Researcher: The target is an ABM domain-containing protein from Sphingomonadaceae: MLLEIAEIEVRPGAEDEFARAMRETGVPHLAACEGVVSARFGRGVENPSKFTFNVVWTSMEAHQAVRDLEDFGKFRAAFGDLTIGGAMSHYEMDEALAGPSA

The starting design is a 92-residue minibinder: SEEIDRMIENLRNSKYQLPFPFPNPALARRLVKDAIKENPKAKKFLERLEKIIEEIEEAEEKGKYDIDLYYELMDKAREKLIELLEELKEEL

Predicted complex (target, then binder):
Amino acid sequence: MLLEIAEIEVRPGAEDEFARAMRETGVPHLAACEGVVSARFGRGVENPSKFTFNVVWTSMEAHQAVRDLEDFGKFRAAFGDLTIGGAMSHYEMDEALAGPSA
Amino acid sequence: SEEIDRMIENLRNSKYQLPFPFPNPALARRLVKDAIKENPKAKKFLERLEKIIEEIEEAEEKGKYDIDLYYELMDKAREKLIELLEELKEEL
């Protein structure tokens, strides 16, 4: 399974609008994409204009194929002009170990 | 403007970070349109920007089955967008 960690920078002052757009439209569409196991969205603590998406894909091939999916197009469209840029990294994940608070 | 500077910085720092929604054509279009409000000569950047956006779209299509090609083409479009934004800033 492939973990994608994305970091997105949002225009100063557009953070609440972006968070709302992602919660209401963007992340639901991302999570609906074929090949997505899970999708998590978060706001930066140290820098509130930074956001993260943690997406678990079934494979790198599934991730690359997502660009043809209507749901992915709707996810991308929900960004509008609110974002300045971003970065992402990919990791092959070992089995998770449950902690006592799981 | 500050937003132009921030976009340039993100584009420079993101060389290996595609294909997540980046570069952002919607932001680039807004920045050019706003610049035209301050200086009508910036209108010349609209056609150039739309050609860069076509290159981004082509990179997404061609890179559908070839991730190395995707990164190569997108990196070229990223460099062109940086040049456009730098020139745009100088017109303001």

Where do they meet?

Modeller: The target offers a hydrophobic pocket lined by Ala6, Ile8, Phe53, Phe75, Phe79 and Met88. Nearby, its loop from Gly80 to Thr83 leads into a strand beginning at Ile84, and charged residues, including Arg11 and Asp81, border the site. All structures here are predicted, and the binding outcomes are computed from them, not measured.

Researcher: Binder Asn24 hydrogen-bonds to target Thr83 and to the backbone of Gly80 and Thr83. Does N24T do anything to binding at all?

Modeller: Yes, it weakens predicted binding, and no reliable pose emerges. Threonine is probably too short to reproduce those bonds. The starting design remains the incumbent, our best so far.

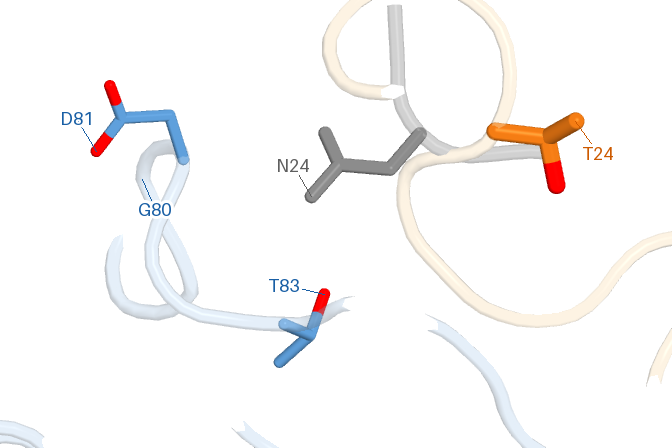
N24T beside target Gly80, Asp81 and Thr83, with the old side chain gray, the new one orange and target residues blue. The close-ups each come from a single predicted structure, whose polar contacts are dashed; only those that persist from model to model count as bonds in the text.

Researcher: Binder Phe22, in the same loop, rests on target Gly85. Does F22I improve recognition?

Modeller: No, predicted recognition worsens, and the binder's placement becomes uncertain. A flat ring may lie against glycine better than a branched chain does.

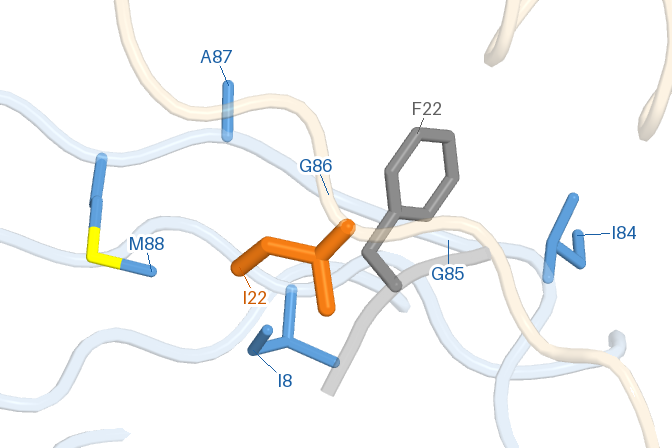
F22I near target Ile8, Gly85 and Gly86.

Researcher: Binder Gln17 touches target Ala87 and bonds to Met88's backbone, binder Leu27 meets target Ile84, and binder Ala35 has no steady partner. Does Q17Y/L27N/A35Y give the target a stronger partner than the incumbent?

Modeller: No, an equivalent one in the predictions, so it is not kept. Tyr17 lies against target Met88, Asn27 meets target Asp81, and Tyr35 stays unengaged. New contacts from binder Met7 and Asn10 to target Ile84 may offset the losses.

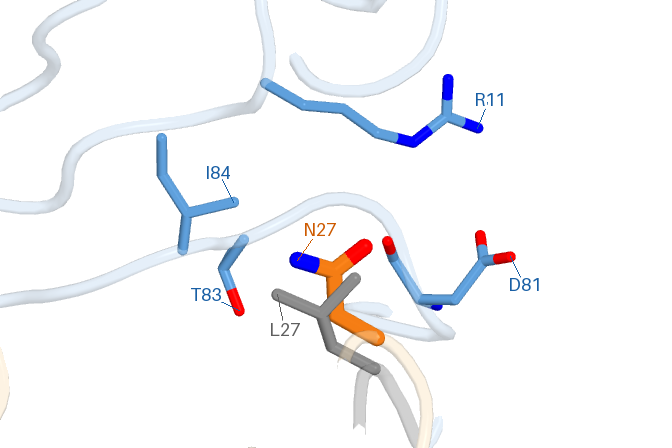
L27N among target Arg11, Asp81, Thr83 and Ile84.

Researcher: Ile67, in the binder's fourth helix, grazes target Gln64 and Arg67. Does I67H affect binding?

Modeller: Not really, it is predicted to be neutral and is left out. Histidine contacts target Gln64 and hydrogen-bonds to Arg67, but such peripheral bonds may merely replace bonds to water.

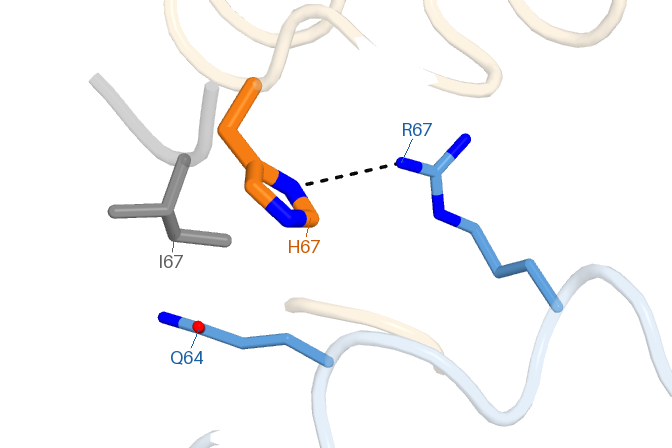
I67H beside target Gln64 and Arg67.

Researcher: Arg30, in the binder's second helix, forms a salt bridge with target Asp81 while touching the like-charged Arg11. Does R30E improve recognition?

Modeller: No, modelled recognition worsens, with no dependable pose. Glutamate might suit target Arg11, but replacing attraction to Asp81 with repulsion probably costs more.

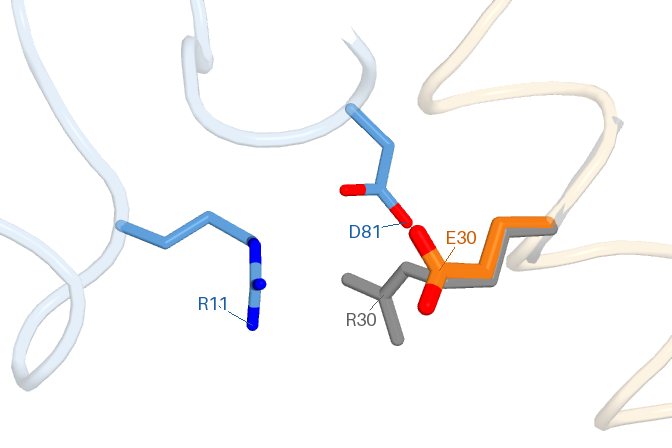
R30E overlaid on the earlier pose, with target Arg11 and Asp81.

Researcher: Binder Pro21 sits against target Arg76 and Phe79, while binder Leu27 and Ile67 have their original contacts. Does P21G/L27Q/I67L make a stronger partner?

Modeller: No, a weaker one is predicted, and its position is unresolved. Glycine may loosen the loop and glutamine may sacrifice hydrophobic contact, but the edits cannot be separated.

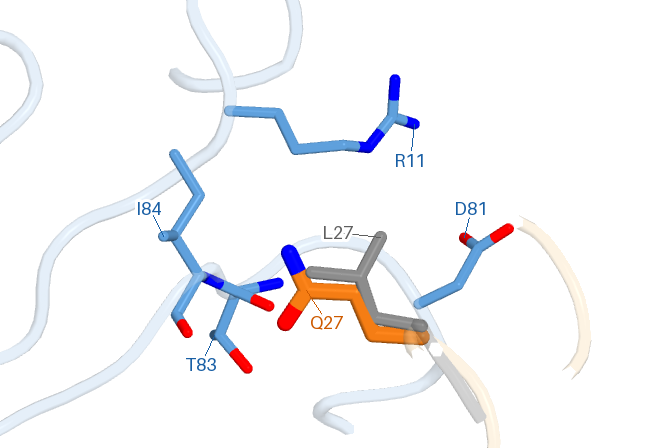
L27Q overlaid on the earlier pose, near target Arg11 and Ile84.

Researcher: Ala26, in the binder's second helix, touches target Asp81. Does A26L change binding at all?

Modeller: Not really, the computed effect is neutral, so alanine stays. Leucine also reaches target Gly80, but extra hydrophobic bulk apparently gains little against this polar loop.

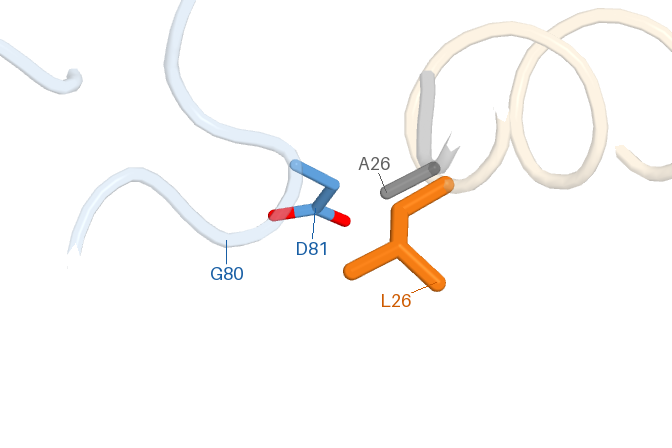
A26L beside target Gly80 and Asp81.

Researcher: Binder Gln17 contacts target Ala87 and the backbone of Met88. Does Q17Y alone improve recognition?

Modeller: No, predicted recognition worsens, without a trustworthy pose. Losing the backbone bond may matter. Since Q17Y/L27N/A35Y is neutral, the cost seems to depend on the accompanying edits.

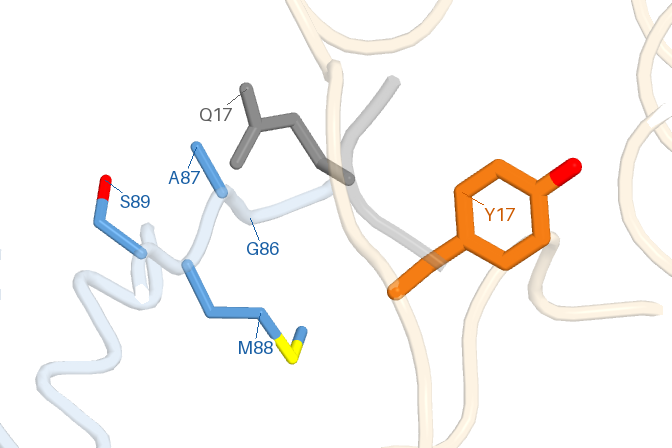
Q17Y near target Ala87 and Met88.

Researcher: Binder Asn24 bonds to the target loop at Gly80 and Thr83. Does N24H give the target a stronger partner?

Modeller: No, a weaker one by prediction, and it cannot be placed reliably. Histidine and threonine can both hydrogen-bond, so asparagine's particular size and geometry probably matter.

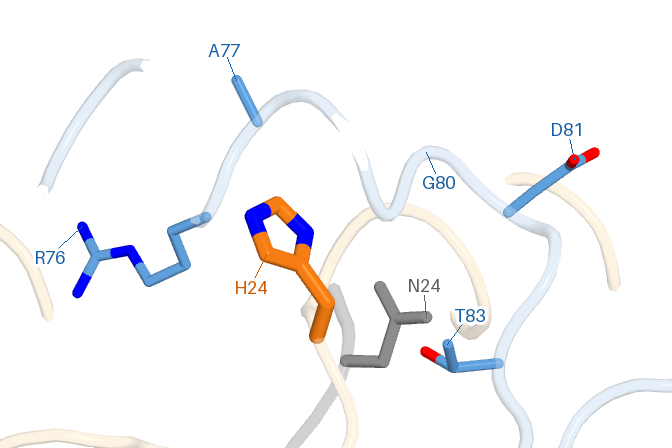
N24H beside target Gly80, Asp81 and Thr83.

Researcher: Binder Gln17 meets the target strand, binder Pro21 meets target Arg76 and Phe79, and binder Tyr65 brushes target Asp68. Does Q17Y/P21Y/Y65E do anything to binding?

Modeller: Yes, it weakens modelled binding and leaves the pose uncertain. Q17Y could suffice to explain this, though losing proline's rigidity or placing glutamate near target Asp68 may contribute.

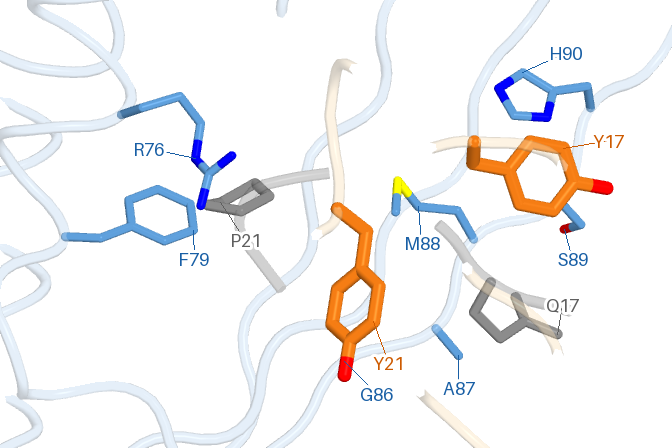
P21Y and Q17Y with target Arg76, Phe79 and Met88.

Researcher: Leu27, in the binder's second helix, leans on target Ile84. Does L27K improve recognition?

Modeller: No, computed recognition worsens, and no clear arrangement emerges. Lysine probably adds unwelcome positive charge near target Arg11 and binder Arg30.

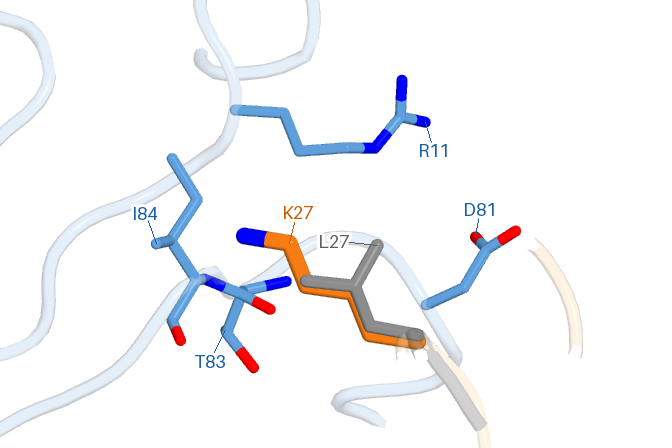
L27K overlaid on the earlier pose, with target Arg11, Asp81 and Ile84.

Researcher: Binder Gln17, Pro19 and Phe22 touch target Ala87, His63 and Gly85, respectively. Does Q17L/P19D/F22L make a stronger partner?

Modeller: No, a weaker one is expected, with no settled pose. The loop loses a hydrogen-bonding side chain, a rigid proline and an aromatic ring together, and any could be responsible.

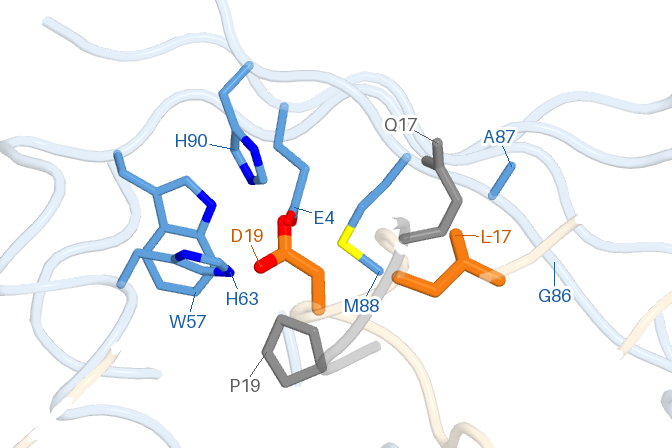
P19D and Q17L overlaid on the earlier pose, near target His63, Ala87 and Met88.

Researcher: Glu3, in the binder's first helix, forms a salt bridge with target Arg11. Does E3K affect binding?

Modeller: Yes, it weakens predicted binding, leaving the new contacts undetermined. Repulsion between lysine and that arginine is a plausible cause.

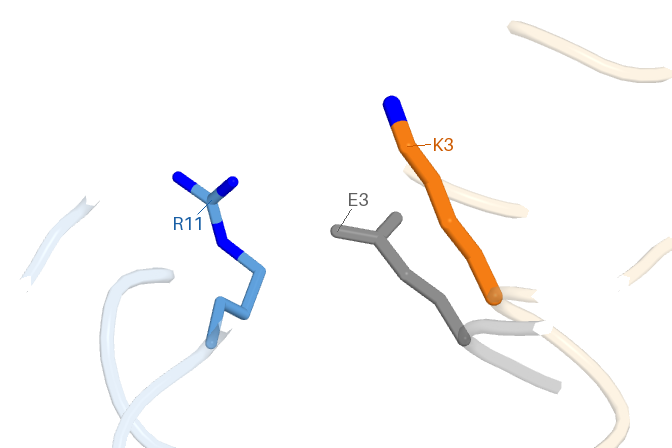
E3K beside target Arg11.

Researcher: E3L replaces the same salt-bridging glutamate with an uncharged side chain. Does it improve recognition?

Modeller: Yes, predicted recognition improves, and E3L joins the incumbent. Leu3 nestles against target Arg11 and Ile84. Binder Gln17 also gains packing with target Met88, and binder Leu27 with target Arg11. Arginine has a hydrocarbon stem, and covering it along with isoleucine may be worth more than the salt bridge.

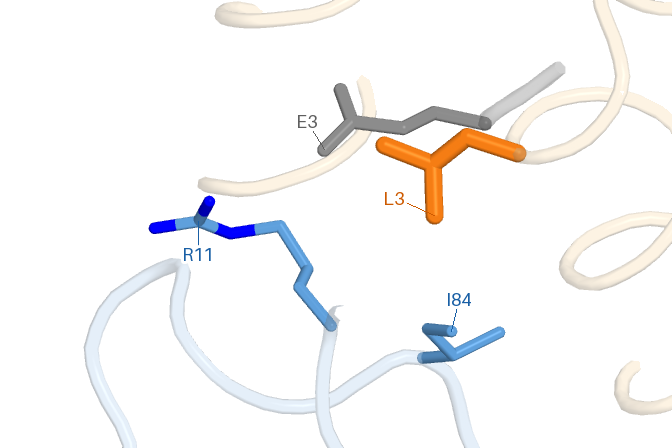
E3L beside target Arg11 and Ile84.

Researcher: Binder Phe20 reaches from the loop into the target pocket, touching Ala6, Phe53, Phe72, Phe75, Phe79 and Met88. Does F20R make a stronger partner than this incumbent?

Modeller: No, a weaker one is predicted. The pose shifts, and Arg20 engages only target Met88, through packing and a backbone-to-backbone hydrogen bond. Binder Arg6 loses its salt bridge to target Glu9. The hydrophobic pocket probably cannot accommodate the charge.

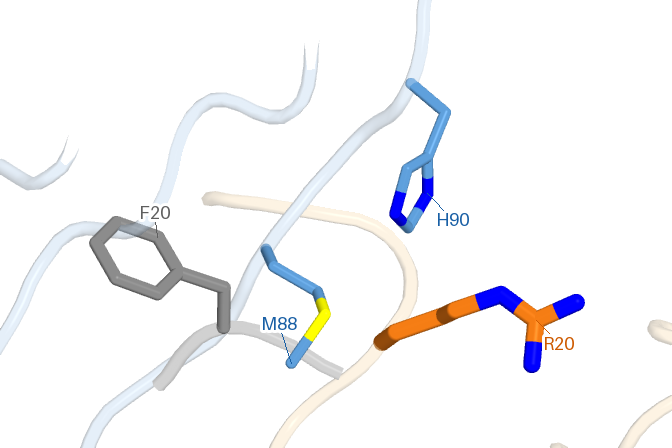
F20R near target Met88 and His90, with the old binder overlaid on the new pose.

Researcher: Binder Leu27 now touches target Arg11 and Ile84. Does L27M do anything to binding?

Modeller: Yes, it strengthens predicted binding and is carried forward with E3L. Met27 lies against target Arg11 and Thr83, while binder Met7 picks up target Ile84. Methionine may fit because it offers flexible reach without lysine's charge.

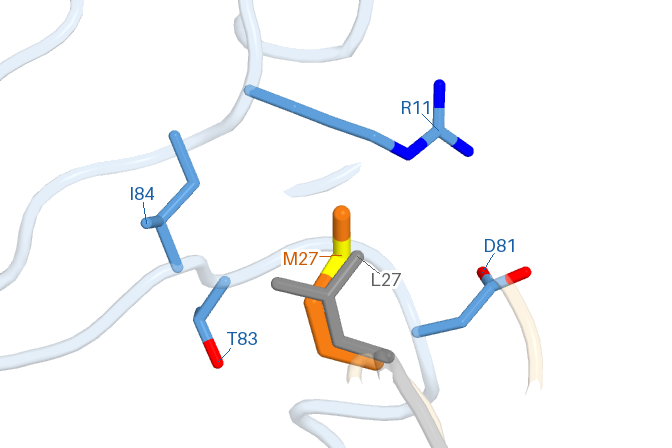
L27M among target Arg11, Thr83 and Ile84.

Researcher: In this incumbent's model, binder Gln17 retains target Ala87 and the Met88 backbone bond. Binder Leu18 skims target His63, Met88 and His90, and binder Phe20 only brushes target Met88. Does Q17Y/L18Q/F20W improve recognition?

Modeller: Yes, modelled recognition improves, and all three edits are kept. Trp20 fills the pocket and hydrogen-bonds to target Glu4, Tyr17 rests on target Met88, and Gln18 grazes target His63 and Arg67. Binder Ser14 and Pro19 gain hydrogen bonds to target Gly86 and Arg76, respectively, while some contacts with target Arg67 and Asp68 disappear. Tryptophan's larger ring and its NH donor offer an appealing explanation, but no variant isolates F20W.

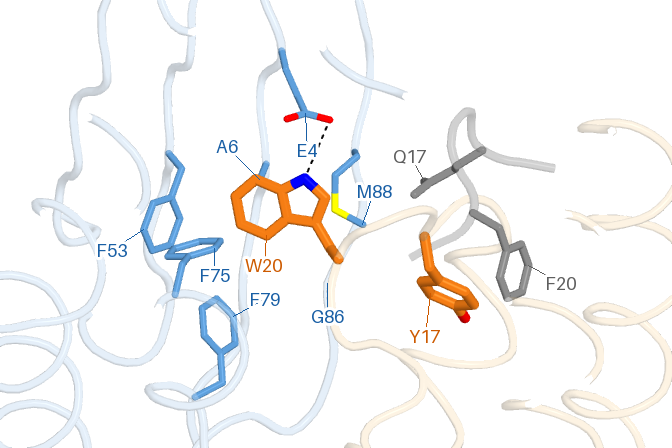
F20W and Q17Y near target Glu4, Phe53, Phe79 and Met88, with the old binder overlaid on the new pose.

Researcher: Binder Phe22 now contacts target Ile8, Phe79, Thr83, Gly85 and Gly86. Does F22Y give the target a stronger partner?

Modeller: No, a weaker one is predicted, so phenylalanine stays. Tyr22 holds no consistent contact, and the hydrogen bonds from binder Ser14, Pro19 and Trp20 are lost, although binder Asn10 gains one to target Gly86. The added hydroxyl may lack room, disturbing the whole loop.

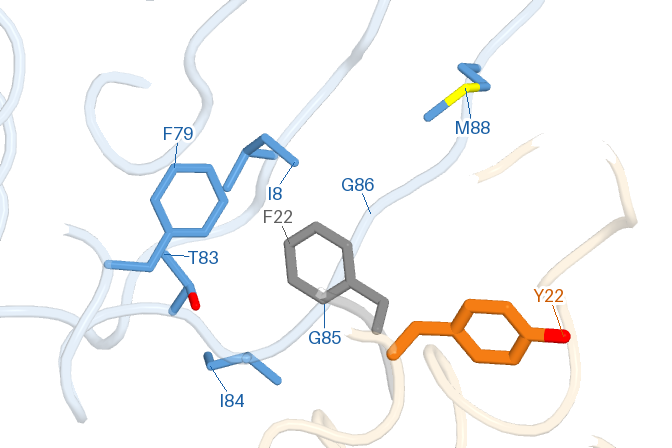
F22Y among target Ile8, Phe79, Thr83 and Gly85.

Researcher: Which design is best overall?

Modeller: The one carrying E3L/Q17Y/L18Q/F20W/L27M, which has a confidently modelled interface and is predicted to bind far better than the start: SELIDRMIENLRNSKYYQPWPFPNPAMARRLVKDAIKENPKAKKFLERLEKIIEEIEEAEEKGKYDIDLYYELMDKAREKLIELLEELKEEL

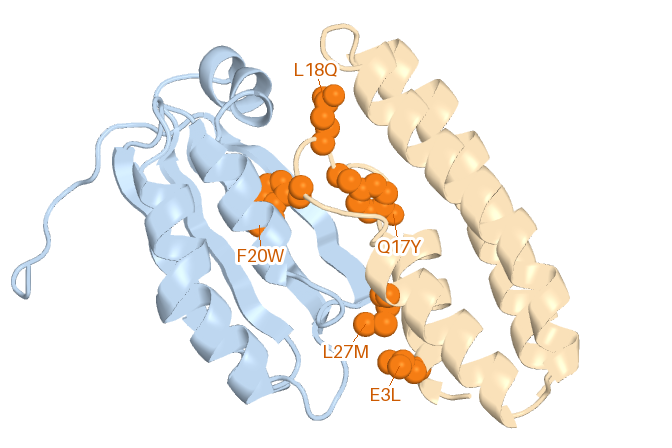
The final complex, with the target pale blue, the binder pale orange and side chains that differ from the start as orange spheres.

Researcher: What does this target want from a binder?

Modeller: The predictions favor a binder loop with a large aromatic at position 20 for the pocket, phenylalanine at 22 against the target strand, and asparagine at 24 bonding to the target loop. Binder Pro19 and Pro21 seem worth retaining, though their replacements appear only in combinations. Binder Tyr17 is unfavorable alone in the starting design, so it is no general recommendation.

On the binder's helices, they favor leucine at 3 and methionine at 27, uncharged side chains around target Arg11 and Ile84, plus arginine at 30 facing target Asp81. Extra contacts from binder positions 26 and 67 bring no clear gain. They advise against positive charge at binder positions 3, 20 and 27, negative charge at 30, and even modest changes of shape at 22 and 24.